# Minibinder design against a DUF4440 protein

The target is a DUF4440 domain-containing protein from Actinomycetes.

Target sequence: MSDSDLQEIRDVVARIEHAQHGELVEEFVSLFRADAVWTTGHGKRLYGRDAIAEFTAGVLPGSTAEGTATYEVDRVLFLRPDVAAVTVRQQYRSRSGAETAAGAPMYVMTKEDGRWLLAANQNTIVVGSA

Starting binder: GLSPELRRLLAFFLGMYANFRAAFKDTPEERRAFLALYRRYVELIREQVEWMEANGEDDPDGAYTLEEYRAIYARHSRIYAEDARQ

Folding the sequences together gives this model.
């Protein structure tokens, strides 16, 4: 692994945020491997980029009407020079800036032909006090 | 108005509603359960709007202004009505 690998990983996470803010379905989907797996925060499994694309097309358009999320890389653990587990702090905010919901996803990324791609995404909803 | 707990749950739902809506469409039972839940959240939004209008106050926790809640209510009422017709 190298400093450029860390920057490229951070860039992938930044592109996730950019795609969410712009409701950019194709941009978001392009970050995934064809065989990627996504487990949503409510436990639905999406197997393969086609399933991820269909889900994203149903979710992302209109999703910023009430607010947006920021995504900050927390830690990067290189399992191999070309495989990383990435923890992320995800914070939803209203359009006026109030914190509304939070997530703590983990992304598994692999380096494919010189590019870091999402291989597996595990979203985790952070529930406030009851 | 709504309790602080219910306001937080409402804010969480509004951040995630599209995910829930997309996730609970695979069977008629899932769709019916989601529609029942969604209807309740739309009712909670209306209750919050009515409370804020009656009391002349924005949300004390600052999640959404009255103007924002009105827009949220209008939008989700329409989406719910469209989904319920199917």

Every structure here is computed rather than measured, as is every gain, loss or tie.

## The binder's helices and its first connecting loop

Trial 1 makes the binder replacements E5N and F12L, and the result scores about level with the starting design. Removing a charge and an aromatic ring from helix 1 leaves the binder as it began, without a reliable placement on the target. The start remains the incumbent.

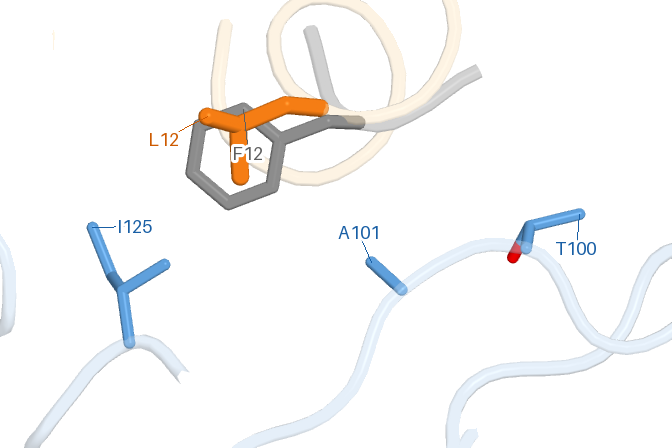
Binder F12L is shown with target T100, A101 and I125, with the old side chain gray, the new one orange and target residues blue. Only one of the repeated predictions is pictured each time, with dashes for its possible hydrogen bonds; the text follows the consensus of the predictions, so the two can differ.

Trial 2 pairs E5N with A23Q and underperforms the incumbent in silico. Glutamine adds a longer, polar side chain to helix 2, but the placement stays too uncertain for contacts to explain the decline.

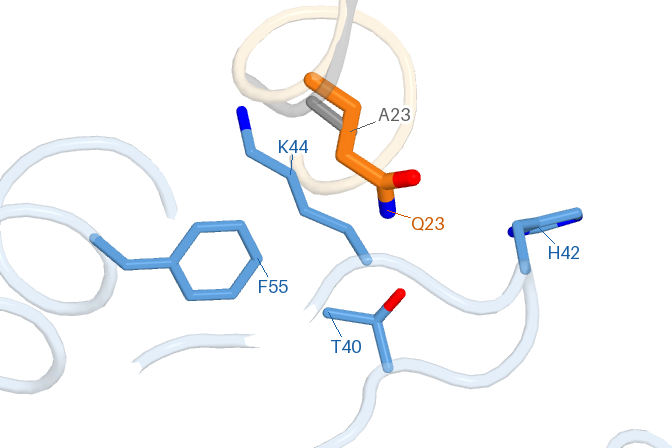
Binder A23Q is shown with target T40, H42, K44 and F55.

With N19R and R75Q, trial 3 scores below the incumbent. The pair adds a positive charge to helix 2 and takes one from helix 4. Again there is no dependable pose to interpret.

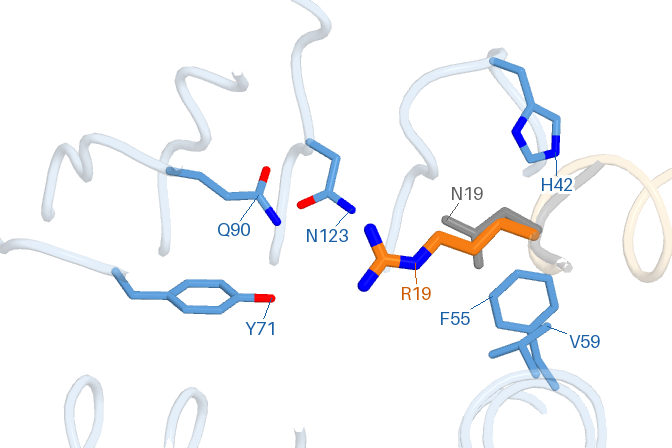
Binder N19R is shown with target H42, F55, V59, Y71, Q90 and N123.

In trial 4, E68N and I72K make the modelled interaction weaker. Helix 4 loses an acid and gains a base, the binder still does not settle on a site, and the starting design stays in place.

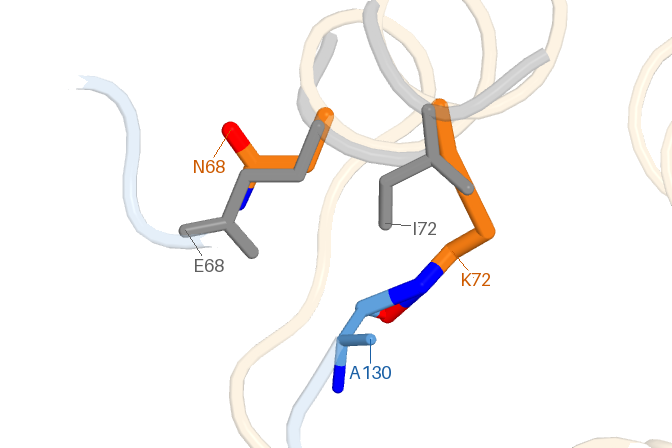
Binder I72K and E68N are shown with target A130, the old binder laid onto the new pose.

Trial 5 combines L14A, A18M and F20A, and the design is expected to be a much stronger binder. A credible pose now appears. In helix 2, binder M18 rests against target V59 and binder A20 against target H42, while binder A14, in the preceding loop, grazes target Y92, T100 and A101.

Methionine's flexible, nonpolar chain suits a valine surface, and the two alanines may remove bulk that prevented a close approach. The credit belongs to the set, which becomes the incumbent.

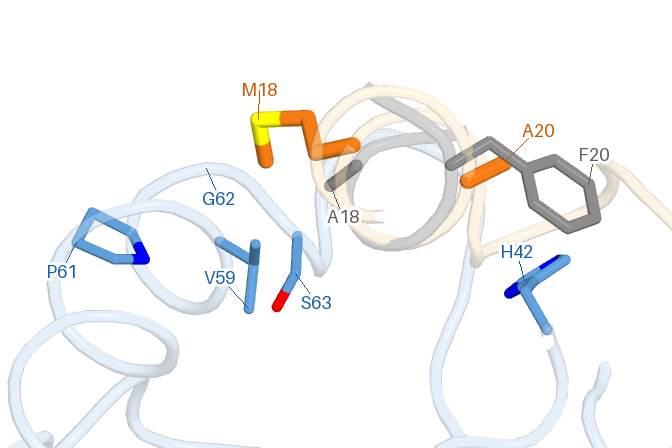
Binder A18M and F20A are shown with target H42, V59, P61, G62 and S63.

Trial 6 introduces M16S and I72A, and the modelled interaction gets stronger. Both replacements give up packing: binder position 16 now only brushes target H42 and Y92, and position 72 only brushes target E66. Elsewhere, binder E68 gains a hydrogen bond to target S94, and binder H76 settles against target E66. Smaller side chains may let helix 4 seat better, and an isoleucine is an indifferent partner for an acid. Both replacements carry forward.

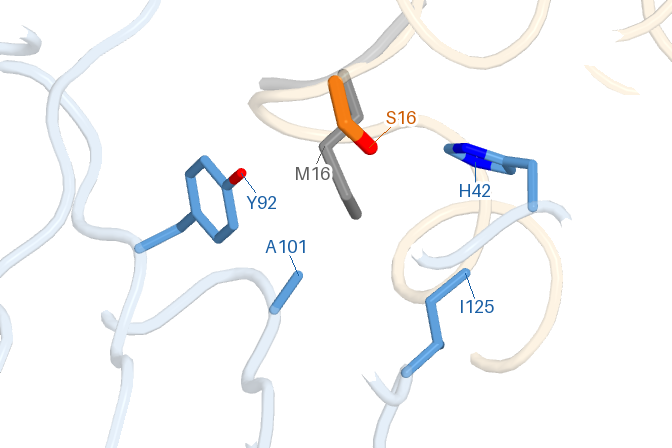
Binder M16S is shown with target H42, Y92, A101 and I125.

## The target's H42 loop and the nearby K44 and E66

Trial 7, with F12Y and Y17M, scores far below the incumbent. Binder F12 packs against target H42 and forms a backbone hydrogen bond with it; tyrosine keeps the packing but loses the bond. Binder Y17 lightly touches target G62, A65 and E66, whereas methionine finds no lasting partner. Binder A23 picks up target K44, but binder R75 leaves target E66. The added hydroxyl may displace helix 1, or the missing ring at 17 may matter more.

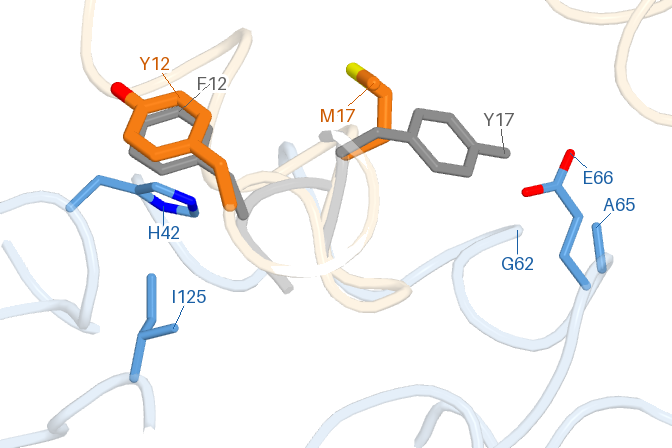
Binder F12Y and Y17M are shown with target H42, G62, A65, E66 and I125.

S16G and A20F in trial 8 make the modelled interaction much weaker. Binder G16 loses serine's light contact with target H42 and Y92. The restored F20 still lies against target H42, but the pose shifts: binder R7 and A23 gain hydrogen bonds, while binder A22 separates from target F55 and binder R75 from target E66. Crowding at position 20 would fit trial 5, although glycine could also be loosening the loop.

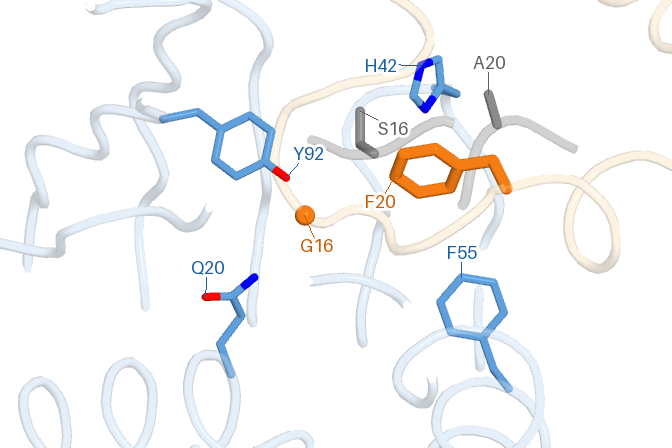
Binder A20F and S16G are shown with target Q20, H42, F55 and Y92.

Trial 9 tests D26S and Y64F, and the modelled interaction is essentially unchanged. Serine gives up the salt bridge between binder D26 and target K44. Phenylalanine gives up the hydrogen bond from binder Y64 to target E66, but its ring still covers target S94 and T100. These polar links appear dispensable, perhaps because water competes well for such groups. The incumbent stays.

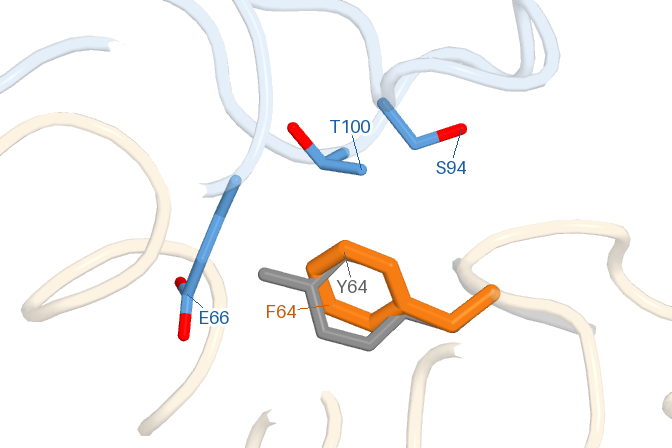
Binder Y64F is shown with target E66, S94 and T100.

## The target's F55 helix and the stretch from Y92 to A101

Trial 10 makes A14S and N19G, and the design is expected to be a much weaker binder. Binder N19 lies against target F55 and V59, which glycine only skims; glycine also tends to destabilize helices. Binder S14 stays near target T100 and A101 but loses alanine's faint contact with target Y92. Lost packing at 19 is a plausible cause, though not an isolated one.

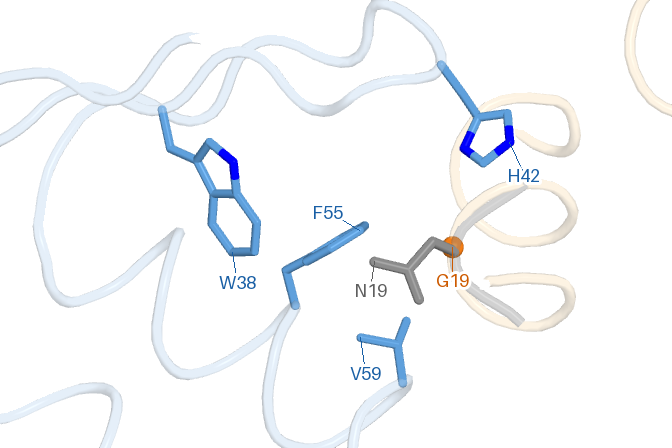
Binder N19G is shown with target W38, H42, F55 and V59.

Carrying P4E, M18A and A20Q, trial 11 underperforms heavily in silico. In the incumbent, binder P4, M18 and A20 meet target A130, V59 and H42, respectively; the variant has no trustworthy pose. Shortening position 18 and enlarging position 20 runs opposite to trial 5, which supports that trial's interpretation, but P4E may contribute too.

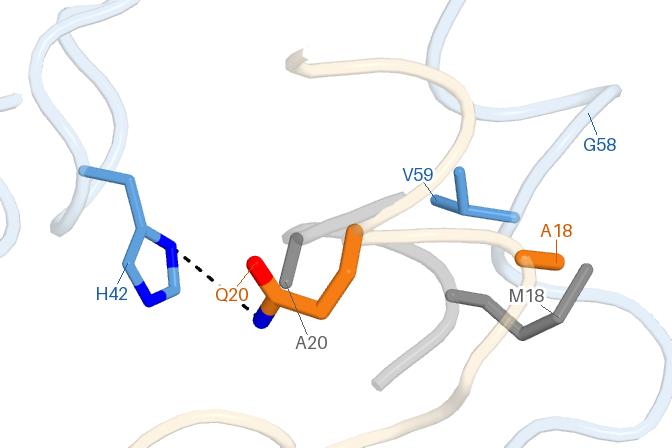
Binder M18A and A20Q are shown with target H42, G58 and V59.

For trial 12 the replacements are F24L and E68A, and the modelled interaction gets far weaker. The pose becomes uncertain. Binder F24 has only a glancing contact with target H42, but binder E68 hydrogen-bonds to target S94 and S96, including the S96 backbone. A carboxylate suits these hydroxyl and amide donors, and alanine cannot stand in for it. That is the more visible loss, although the ring at 24 may also support the binder's fold.

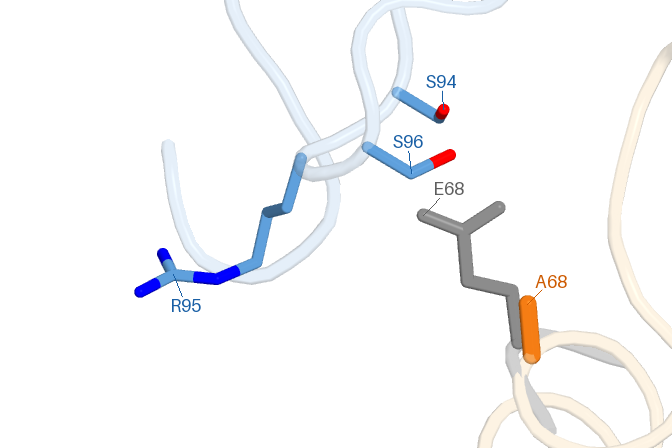
Binder E68A is shown with target S94, R95 and S96.

Trial 13 brings in N19W and A22S and scores well below the incumbent, by a large margin. Binder W19 keeps target F55 and V59 and also reaches T40, while binder S22 lies against target F55 as alanine does. Farther away, binder E68 loses its bond to target S94 and binder R75 its packing on target E66. Extra bulk in helix 2 may disturb the seating of helix 4.

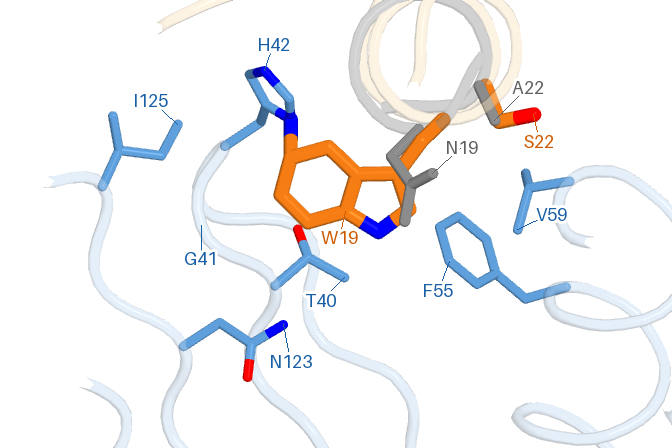
Binder N19W and A22S are shown with target T40, G41, H42, F55, V59, N123 and I125.

In trial 14, A14S and A84R yield a design expected to bind much more weakly. Binder S14 forms a hydrogen bond to target T100, while binder position 84 has no persistent target contact with either residue. The contacts do not explain the drop, though serine at 14 has now accompanied two large declines.

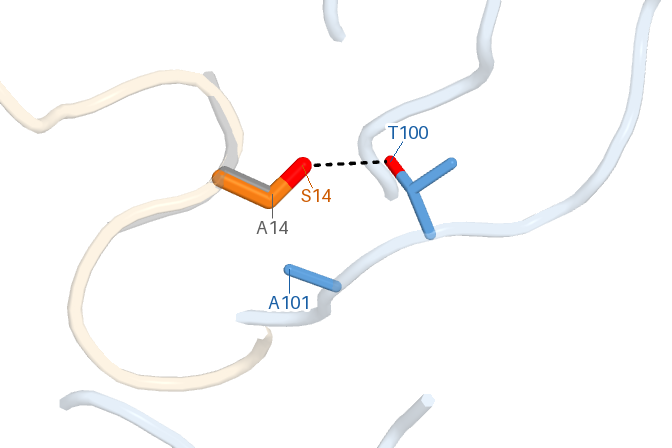
Binder A14S is shown with target T100 and A101.

Trial 15 applies R8Y and A14V, and the variant falls far below the incumbent in silico. It has no reliable pose, so neither binder R8's packing on target V127 nor binder A14's light contact with target Y92, T100 and A101 can be followed. Branched valine may be too large for a spot that accommodates alanine, but R8Y could be responsible instead.

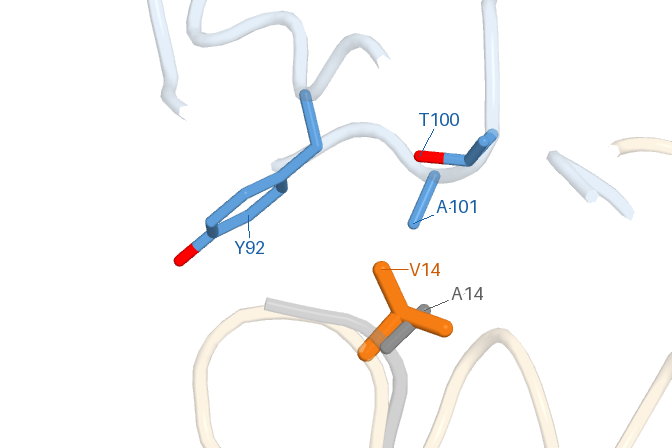
Binder A14V is shown with target Y92, T100 and A101.

With A22G and A72N, trial 16 outperforms the incumbent in silico. Binder G22 trades packing on target F55 for light contact with target K44, F55 and V59. Binder N72 now rests against target E66, a reasonable neighbour for a polar amide.

Around them, binder Y17 gains a hydrogen bond to the backbone of target G62, binder M18 reaches target S63, and binder A23 meets target K44. Binder R75 and H76 lose their packing on target E66, and binder E68 its bond to target S94, so similar losses need not explain the earlier declines. Removing the methyl group at 22 may let helix 2 settle closer. The pair enters the incumbent.

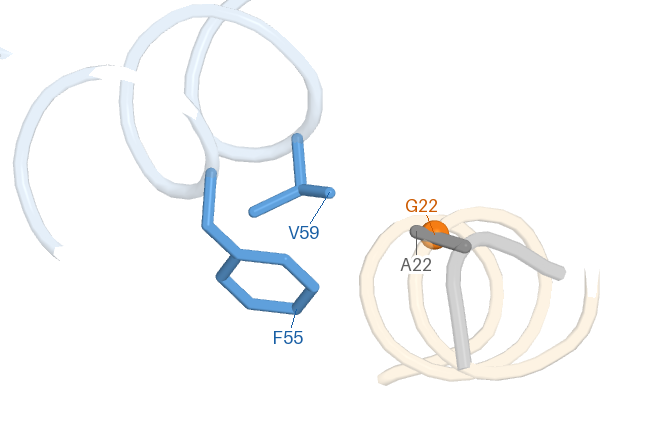
Binder A22G is shown with target F55 and V59.

## The target's C-terminal tail and the binder's first loop

Trial 17 makes L2V and A11D, and the modelled interaction gets stronger. Binder position 2 has no regular target contact before or after. Binder A11 only grazes target A101, I125, V126 and S129, whereas D11 packs against target V127 and G128 and hydrogen-bonds to the backbone of G128, S129 and A130 and to the S129 side chain. Binder S16 also closes on target Y92, while binder A23 leaves target K44.

A short carboxylate is well suited to gathering the exposed amide groups of a tail. D11 is therefore the likelier source of the gain, though it is not tested alone. Both replacements are kept.

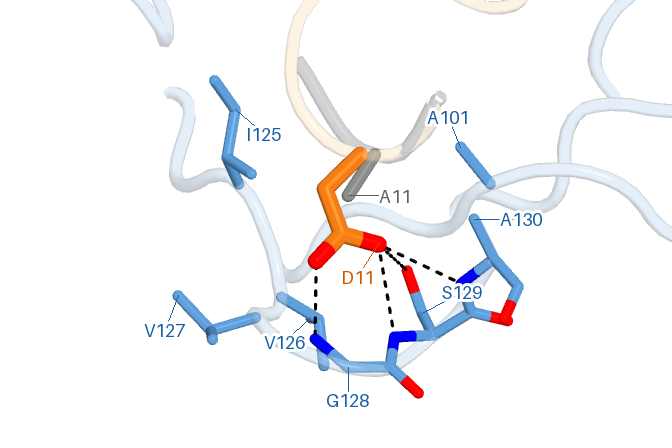
Binder A11D is shown with target A101 and the stretch from I125 to A130.

G15P, Y17Q and F24W leave trial 18 scoring far below the incumbent. No dependable pose remains. In the incumbent, binder G15 sits lightly against target S63, E66 and Y92, binder Y17 bonds to the target G62 backbone and lies on E66, and binder F24 rests on target H42. Proline restricts the loop, glutamine removes a ring and tryptophan enlarges one; any of these could spoil the fit.

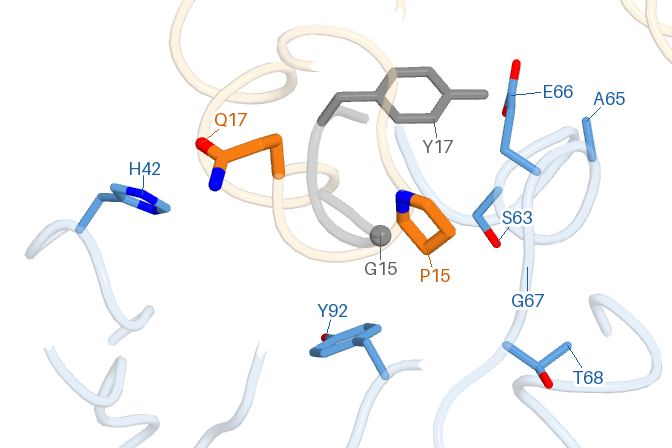
Binder G15P and Y17Q are shown with target H42, S63, A65, E66, G67, T68 and Y92.

Trial 19 combines D11Y, A14N and A63P, and the design is expected to be a far weaker binder. Binder Y11 packs against target I125, V127 and G128 but loses aspartate's hydrogen bonds to the tail. Light contacts become firmer for binder N14, on target Y92 and A101, and for binder P63, on target T100. Binder A23 and H76 also regain packing, while binder Y64 loses its bond to target E66. The added packing seems not to make up for the lost tail bonds, though crowding at 14 may share the blame.

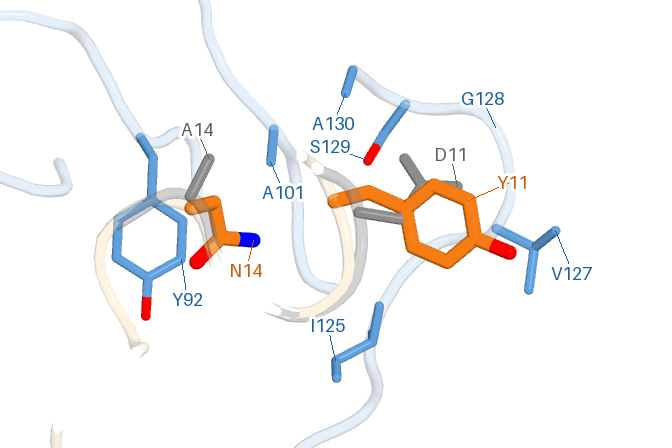
Binder D11Y and A14N are shown with target Y92, A101, I125, V127, G128, S129 and A130.

## The whole interface

The best design overall comes from trial 17. It differs from the start by L2V, A11D, L14A, M16S, A18M, F20A, A22G and I72N, scores far above it, and has a confidently predicted interface.

Final binder: GVSPELRRLLDFFAGSYMNARGAFKDTPEERRAFLALYRRYVELIREQVEWMEANGEDDPDGAYTLEEYRANYARHSRIYAEDARQ

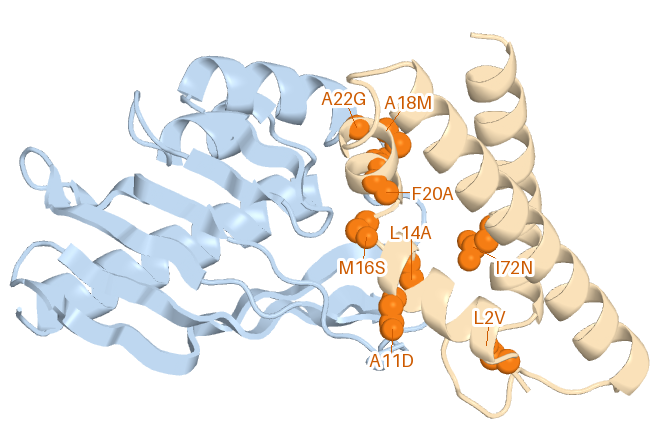
The whole final complex is shown with the target pale blue, the binder pale orange and side chains that differ from the start as orange spheres.

The predictions favor a binder that holds the target's tail with a short acid at position 11, supported by binder R7 bonding to the backbone of target A130. They favor phenylalanine at 12 and 24 and alanine at 20 around target H42, methionine at 18 against target V59 and S63, and tyrosine at 17 against target G62 and E66.

On helix 4, they favor glutamate at 68 for target S96, and polar partners for target E66: binder N72 packs against it, R75 forms a salt bridge and H76 a hydrogen bond. Binder position 64 appears to need its ring more than its hydroxyl, and the salt bridge from binder D26 looks optional.

Small residues are favored at binder positions 14, 16, 20 and 22, with the native glycine at 15 and asparagine at 19. The changes to avoid are enlarging A14 or A20, removing the acids at 11 or 68, and replacing Y17. Because every trial changes several residues, these preferences are inferences, but together they suggest that close fit and well-placed hydrogen bonds count for more on this target than added bulk.